The starting design was a 90-residue minibinder, modelled against a NIPSNAP domain-containing protein from a Rhodobiaceae bacterium.

Target sequence: MVKYLLGFITIAFFGISNLNAAPLHSYYCFSTTQPQEVVASMDSWLTSEAAKGLPTVRLWSMALNGELPETHCVVFENTDEDGFESMLQIFSSTEGQEFLSNFGEITVDGLEGAGTPIVSYGDSDFSKNNALMLFNVSVRNPKAYVRLWSELMQSSNIAGSATLFADTFTGVDRRTHYIAIAGPSLAAVRTSVSEILESPEGREFLKKTVKVRKLISVNLMYHIKSWN

Starting design: PKVKFYFEDNPFMRELLRFIMDDPDDDFDPDDEEFRRYMDRLRRLLKRLFRRVRGRLSGRELRRLRLRAWRMLHALFGMSEREFDRFLRR

Predicted complex (target, then binder):
């Protein structure tokens, strides 16, 4: 065997574990009347020594989310299942439990779950692209939807970013998938969405997806802060 | 625009994704013979891919890879973890 298949040799050492990043974005939504105290509490915890090893954490406000009572969501961008379990270990510490106890005094728990990003476009710098439209969908044919959505995005020009997720551990009623479209302002993200959907390609996408998915709701969220 | 598919991070997952996404989007009825043949080809591919790596990965690494493969099939076919386990046993 003079010619080695890189897949076999690489997999034997580092190929799978080093190259396999299937992120799991766990989300924890809650209501609060003390948003400044939430930020201060998270800032204190997430910059502490005890919180080292946590993935990127992002705090979002739920500006327009229909009948849902939640005012905020925290997203942990875990790198995989092992990363999620490491996060649980960190929160099981004395300091983590103290944070959660104090956090629970100023919040009421709501939706929680975890999504898997499937495909994304553009720039996900949320300090720049801080306005986000979240499209909650019930997808009957996910393979068809992923292909059609990807084709639409490839023909589109967005100022920020767009990501399609599968809701792996479902926290939102009837939702199987969701799309996060972010831009530098509400006006910018709405303009991007309108231009995409009103284009010939967008109209065709809407026609082709009528039997593939059902739009449940569209939410507006704003990025508050991230910890790395 | 720049596109990133998240399931393309290793050769195993990349080959699986290419098989799934290269097939034309077809609104298959689950009772359709063409859909059944497609799913049989997918199952055989998965078994072949796992066979290629089984001797080279620890049991823990294989379980992790299996879980990631399930997450892709869930994302693209709505396959539950129990359905995925049955799918591989066939």

The binder's N-terminal loop ran alongside a target strand, with Lys4 and Tyr6 making backbone hydrogen bonds to target Ser120 and Ile118. Its first helix met target Lys143, Val146 and Arg147. Its third helix set arginines against the target's acidic Asp80, Glu81 and Asp82, and also reached Ile118 and Lys143. All structures and outcomes here were computed rather than measured, each effect resting on how a prediction scored the interface. Each trial was compared with the parent sequence, the best design up to that point.

Trial 1 made the edit Leu67→Glu in the third helix, and predicted binding was essentially unchanged. The leucine had rested against target Glu81, so the glutamate put two negative charges close together. Binder Arg64 gained a salt bridge to target Asp80, which may have offset the repulsion, while a few contacts elsewhere lapsed. The edit was not kept.

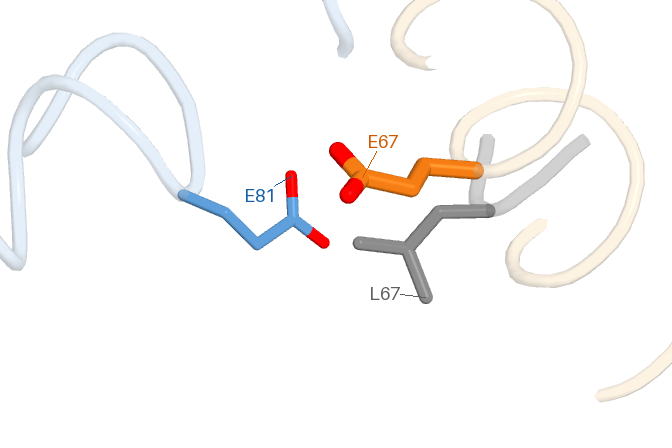
Leu67→Glu beside target Glu81, with the old side chain in gray, the new one in orange and target residues in blue. The close-ups each come from a single predicted structure, whose polar contacts are dashed; the text counts only contacts that most of the models share.

Trial 2 combined Lys2→Tyr, Asn10→Ala and Leu67→Phe, and came out far behind in the prediction. In the parent sequence, Lys2 had only grazed target residues 120 to 122, Asn10 had lain against target Ile16 and Leu19, and Leu67 had met Glu81. The variant could not be placed reliably on the target, and the loss could not be assigned to any one edit.

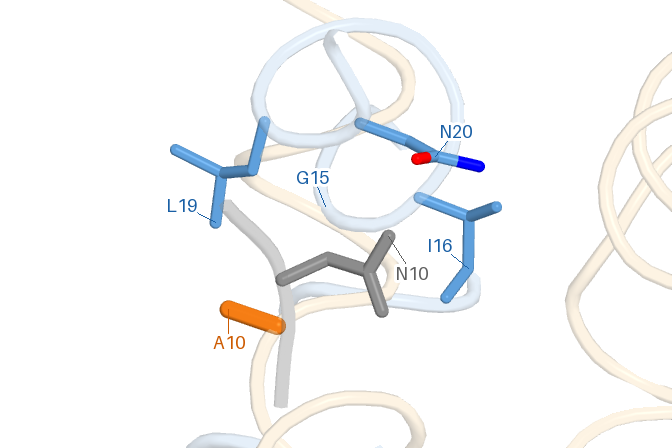
Asn10→Ala, laid onto the parent's pose, near target Ile16, Leu19 and Asn20.

In trial 3, Lys2→Glu, Phe5→Tyr and Arg71→Phe together were predicted to impair binding. Lys2 had been marginal to the interface, whereas Phe5 had touched target Val119. Arg71, in the third helix, had formed a salt bridge with target Glu81 and hydrogen bonds to Thr116 and the backbone of Ala22 and Pro23. A phenyl ring can supply none of those polar bonds, but with several edits and an uncertain pose, that was only one possible cause.

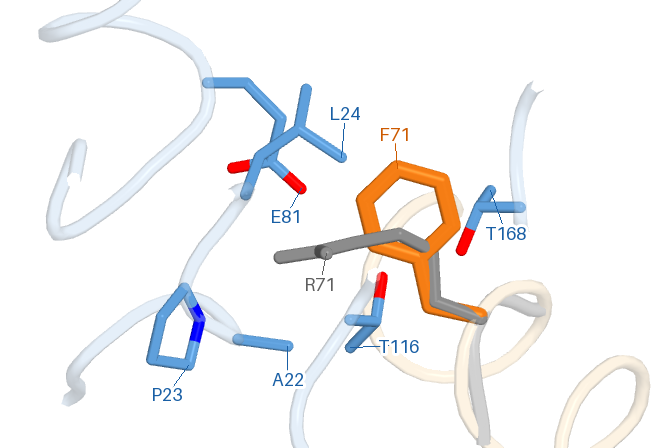
Arg71→Phe among target Ala22, Pro23, Leu24, Glu81, Thr116 and Thr168.

Trial 4 tried Phe5→Ser alone, and computed binding went down sharply. The ring had projected from the N-terminal loop onto target Val119. No dependable pose emerged for the variant, but a small polar serine probably left that hydrophobic surface poorly covered.

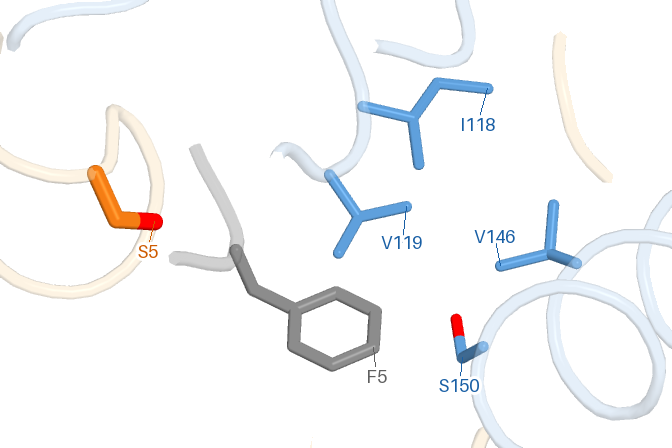
Phe5→Ser, overlaid on the parent's pose, with target Ile118, Val119, Val146 and Ser150.

With Asn10→Trp, trial 5 was far inferior by the score. The asparagine had occupied a loop position against target Ile16 and Leu19. The much larger indole may not have fitted there, although the variant's placement was too uncertain to show a clash.

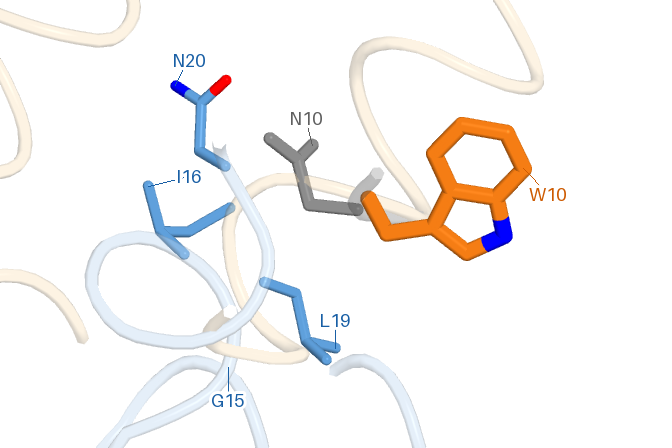
Asn10→Trp, superimposed on the parent's pose, near target Ile16, Leu19 and Asn20.

Trial 6 introduced Arg56→Ile in the second helix and came out about level in the prediction. Neither side chain held a lasting contact with the target, which probably explained the tolerance. Some contacts shifted elsewhere, including a new one between binder Lys2 and target Gln154, but the parent sequence stayed as it was.

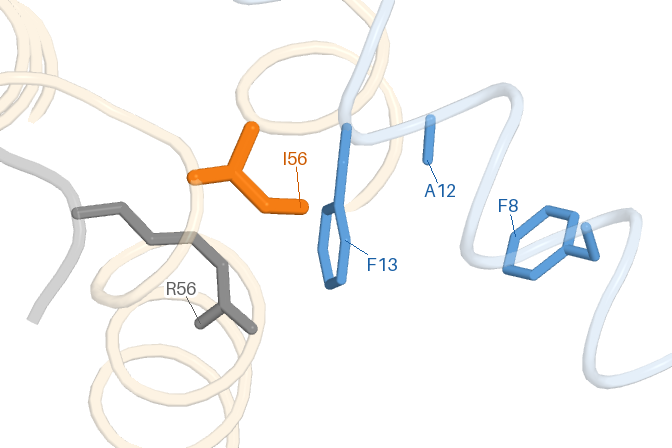
Arg56→Ile, shown with target Phe8, Ala12 and Phe13.

In trial 7, Asn10→Leu greatly reduced predicted binding. Leucine is close to asparagine in size and might seem a natural partner for target Ile16 and Leu19, yet the binder again lacked a reliable pose. Bulk alone therefore seemed an incomplete explanation at this position. The asparagine's amide, or the loop shape it allowed, may have mattered.

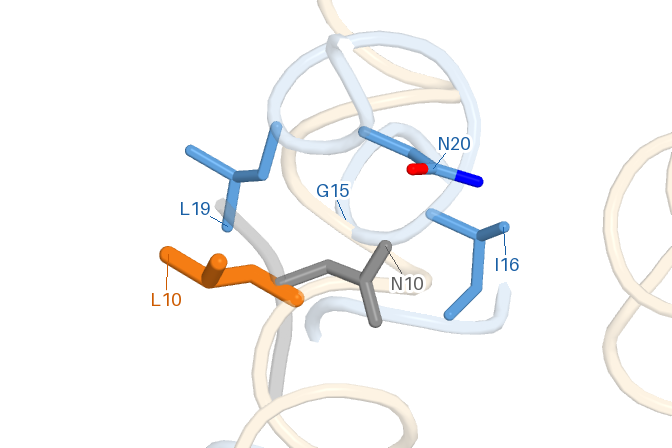
Asn10→Leu, placed on the parent's pose, beside target Ile16, Leu19 and Asn20.

Trial 8, Ile20→Asp in the first helix, fell far behind in the prediction. The isoleucine had leaned on target Lys143 and hydrogen-bonded to it through the backbone. An aspartate might be expected to attract a lysine, but no convincing complex was modelled. Nonpolar packing against the lysine, or within the binder itself, was plausibly worth more than the added charge.

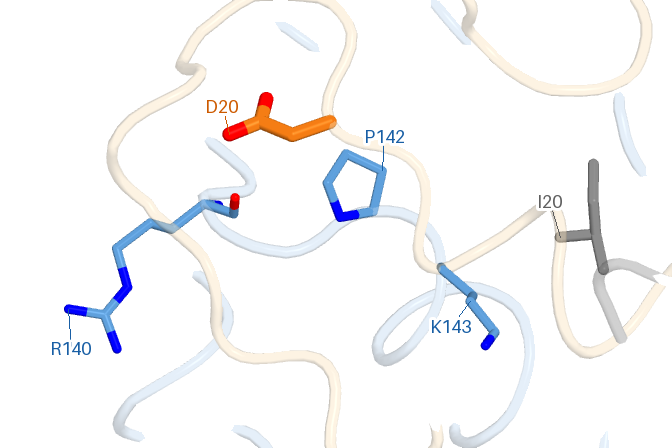
Ile20→Asp, laid onto the parent's pose, near target Arg140, Pro142 and Lys143.

Trial 9 made the edit Phe5→Lys, and computed binding dropped steeply. Lysine offered a longer side chain than serine but brought a charge to the spot where the ring had met target Val119, and the pose was again unresolved. Every replacement tried here, including the tyrosine of trial 3, was more polar than phenylalanine, which suggested a preference for a nonpolar side chain.

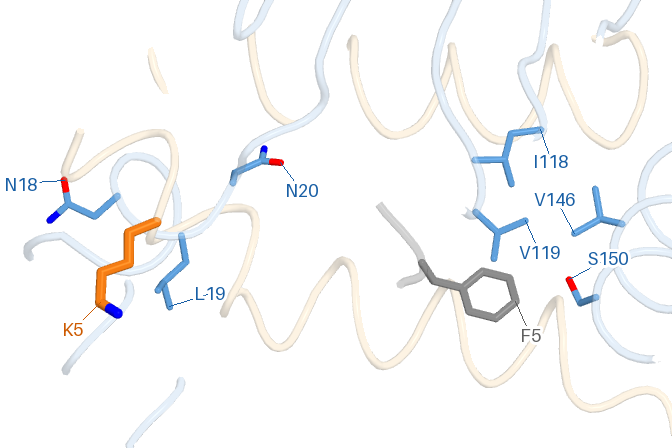
Phe5→Lys, overlaid on the parent's pose, with target Leu19, Ile118, Val119 and Val146.

Asp9→Ala, in trial 10, was predicted to impair binding severely. From the N-terminal loop, the aspartate had touched target Ala21 and hydrogen-bonded to its backbone. Alanine's methyl group cannot form that bond, and its loss may have helped unsettle the binder, which found no trustworthy position on the target.

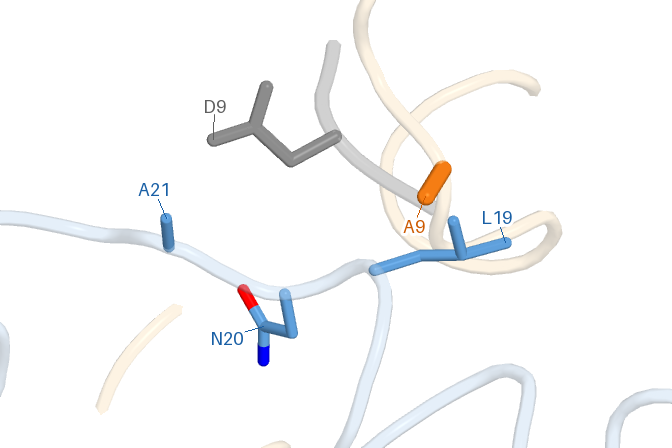
Asp9→Ala, superimposed on the parent's pose, near target Leu19, Asn20 and Ala21.

Trial 11 tried Arg68→Tyr in the third helix, and predicted binding was greatly improved. The arginine had touched target Ala22 and formed a salt bridge with Asp80. The tyrosine gave up that bridge and lay across both Ala21 and Ala22, while binder Arg64 took over the pairing with Asp80. A flat ring probably suited these small nonpolar loop residues better than a flexible charged chain. Elsewhere, binder Val3 gained a backbone hydrogen bond to target Gln154, and a few contacts were lost, including the hydrogen bond from binder Tyr6 to target Ser120. This variant became the parent sequence.

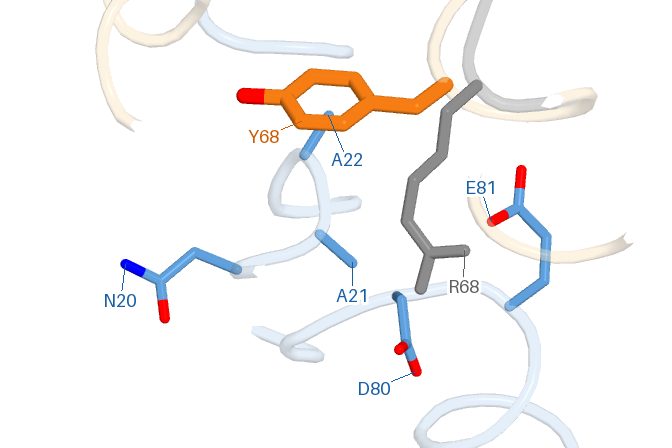
Arg68→Tyr with target Asn20, Ala21, Ala22, Asp80 and Glu81.

In trial 12, Leu76→Phe left predicted binding about the same. At this third-helix position, leucine had touched target Val146 and shared a backbone hydrogen bond with Lys143. Phenylalanine kept both interactions and also pressed against Ile118 and Lys143. However, binder Phe5 and Met21 lost contact with Val146, so the larger ring may merely have redistributed the packing. The variant was not adopted.

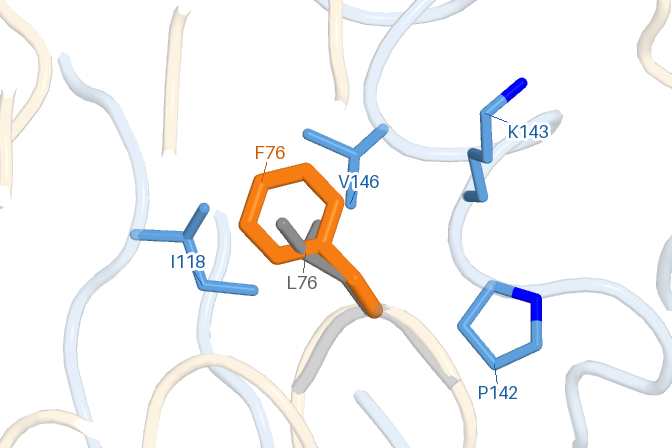
Leu76→Phe among target Ile118, Pro142, Lys143 and Val146.

Trial 13 combined Pro1→Asn, Asp25→Glu and Leu76→Phe, and came out ahead in the prediction. At the N-terminus, Asn1 settled against target Gln154, which the proline had only brushed in the parent sequence. In the loop after the first helix, Glu25 retained the aspartate's backbone hydrogen bond to target Lys143. Phe76 made the same contacts as in trial 12, but this time binder Phe5 stayed on target Val146, and binder Arg64 gained packing against target Asp82. Since Leu76→Phe alone had been neutral, the gain appeared to need one or both of the other edits. All three were carried into the new parent sequence.

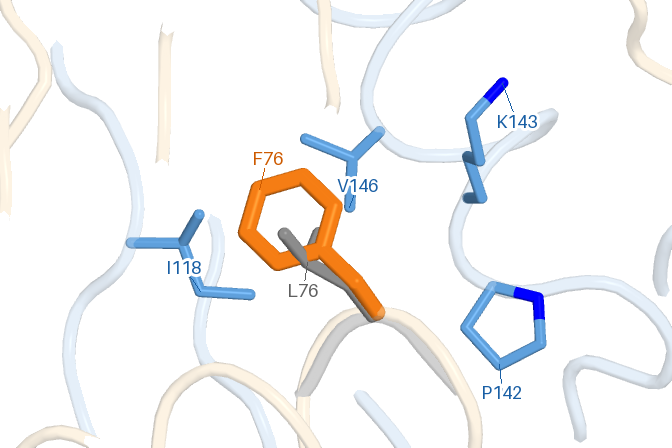
Leu76→Phe in the trial 13 variant, with target Ile118, Pro142, Lys143 and Val146.

Trial 14 brought together Asn10→Arg, Val53→Ala and His74→Phe, and was much inferior by the score. Asn10 had been touching target Leu19 and hydrogen-bonding to its backbone, and the arginine extended both interactions to Asn20. Phe74, in the third helix, lay against target Ala166, Asp167 and Thr168, which the histidine had scarcely reached. Position 53, in the second helix, had no stable target contact either way. Binder Val3 and Phe5 lost packing on target Gln154 and Val146, respectively, but the contacts did not clearly explain so large a drop or single out an edit.

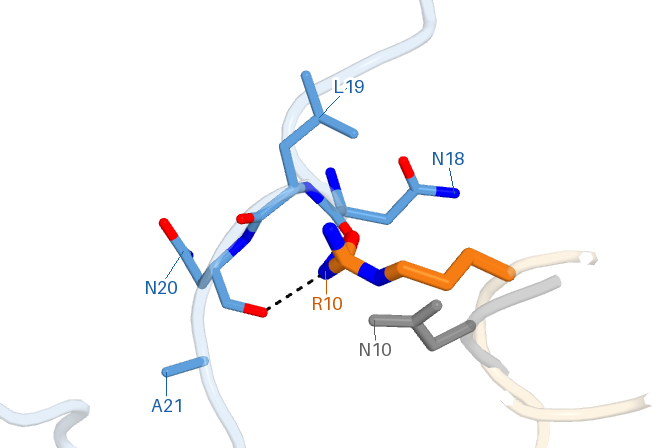
Asn10→Arg near target Asn18, Leu19, Asn20 and Ala21.

With Leu45→Phe in trial 15, computed binding hardly moved. This second-helix position stayed clear of the target with either side chain. Binder Tyr68 traded its contact with target Ala22 for packing and a hydrogen bond with Asp80, and binder Phe7 picked up Ala22, to no net benefit. The edit was not retained.

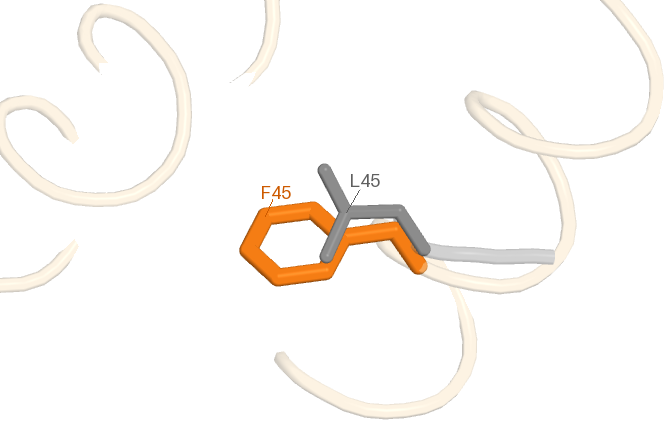
Leu45→Phe, with no target residue close enough to be drawn.

The best design overall was the trial 13 variant, carrying Pro1→Asn, Asp25→Glu, Arg68→Tyr and Leu76→Phe. It was far superior to the start by the score, and its interface was predicted with confidence.

Final design: NKVKFYFEDNPFMRELLRFIMDDPEDDFDPDDEEFRRYMDRLRRLLKRLFRRVRGRLSGRELRRLRLYAWRMLHAFFGMSEREFDRFLRR

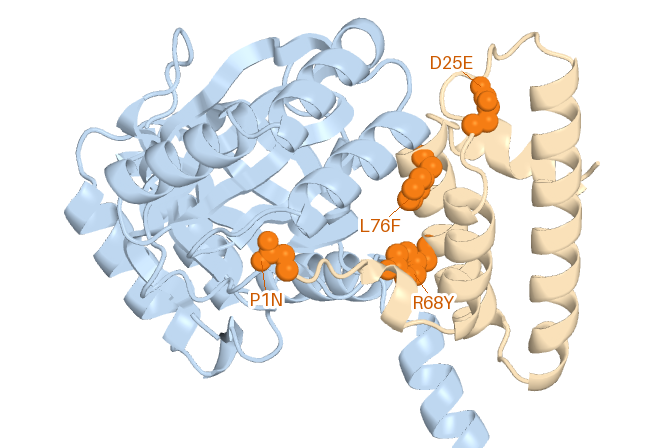
The final complex, with the target in pale blue, the binder in pale orange and the side chains that differ from the start as orange spheres.

Against this target, the predictions favored a binder whose N-terminal loop paired with the strand at target Ile118 to Ser120, with a nonpolar ring at binder position 5 covering target Val119 and Val146. They favored keeping binder Asn10 beside target Leu19, Ile20 against target Lys143, and Asp9, although its contact with target Ala21 was absent from the final model. In the third helix, tyrosine at position 68 over target Ala21 and Ala22 gave the clearest gain. Binder Arg60, Arg64 and Arg71 supplied positive charge for target Glu81 and Asp82, though none was tested alone, and either leucine or phenylalanine served at position 76 near target Val146.

The edits to avoid, by these predictions, were polar or charged side chains at position 5, large hydrophobic ones at position 10, alanine at position 9 and an acid at position 20. The single edits away from the interface made little difference, and added contacts did not by themselves mean better predicted binding.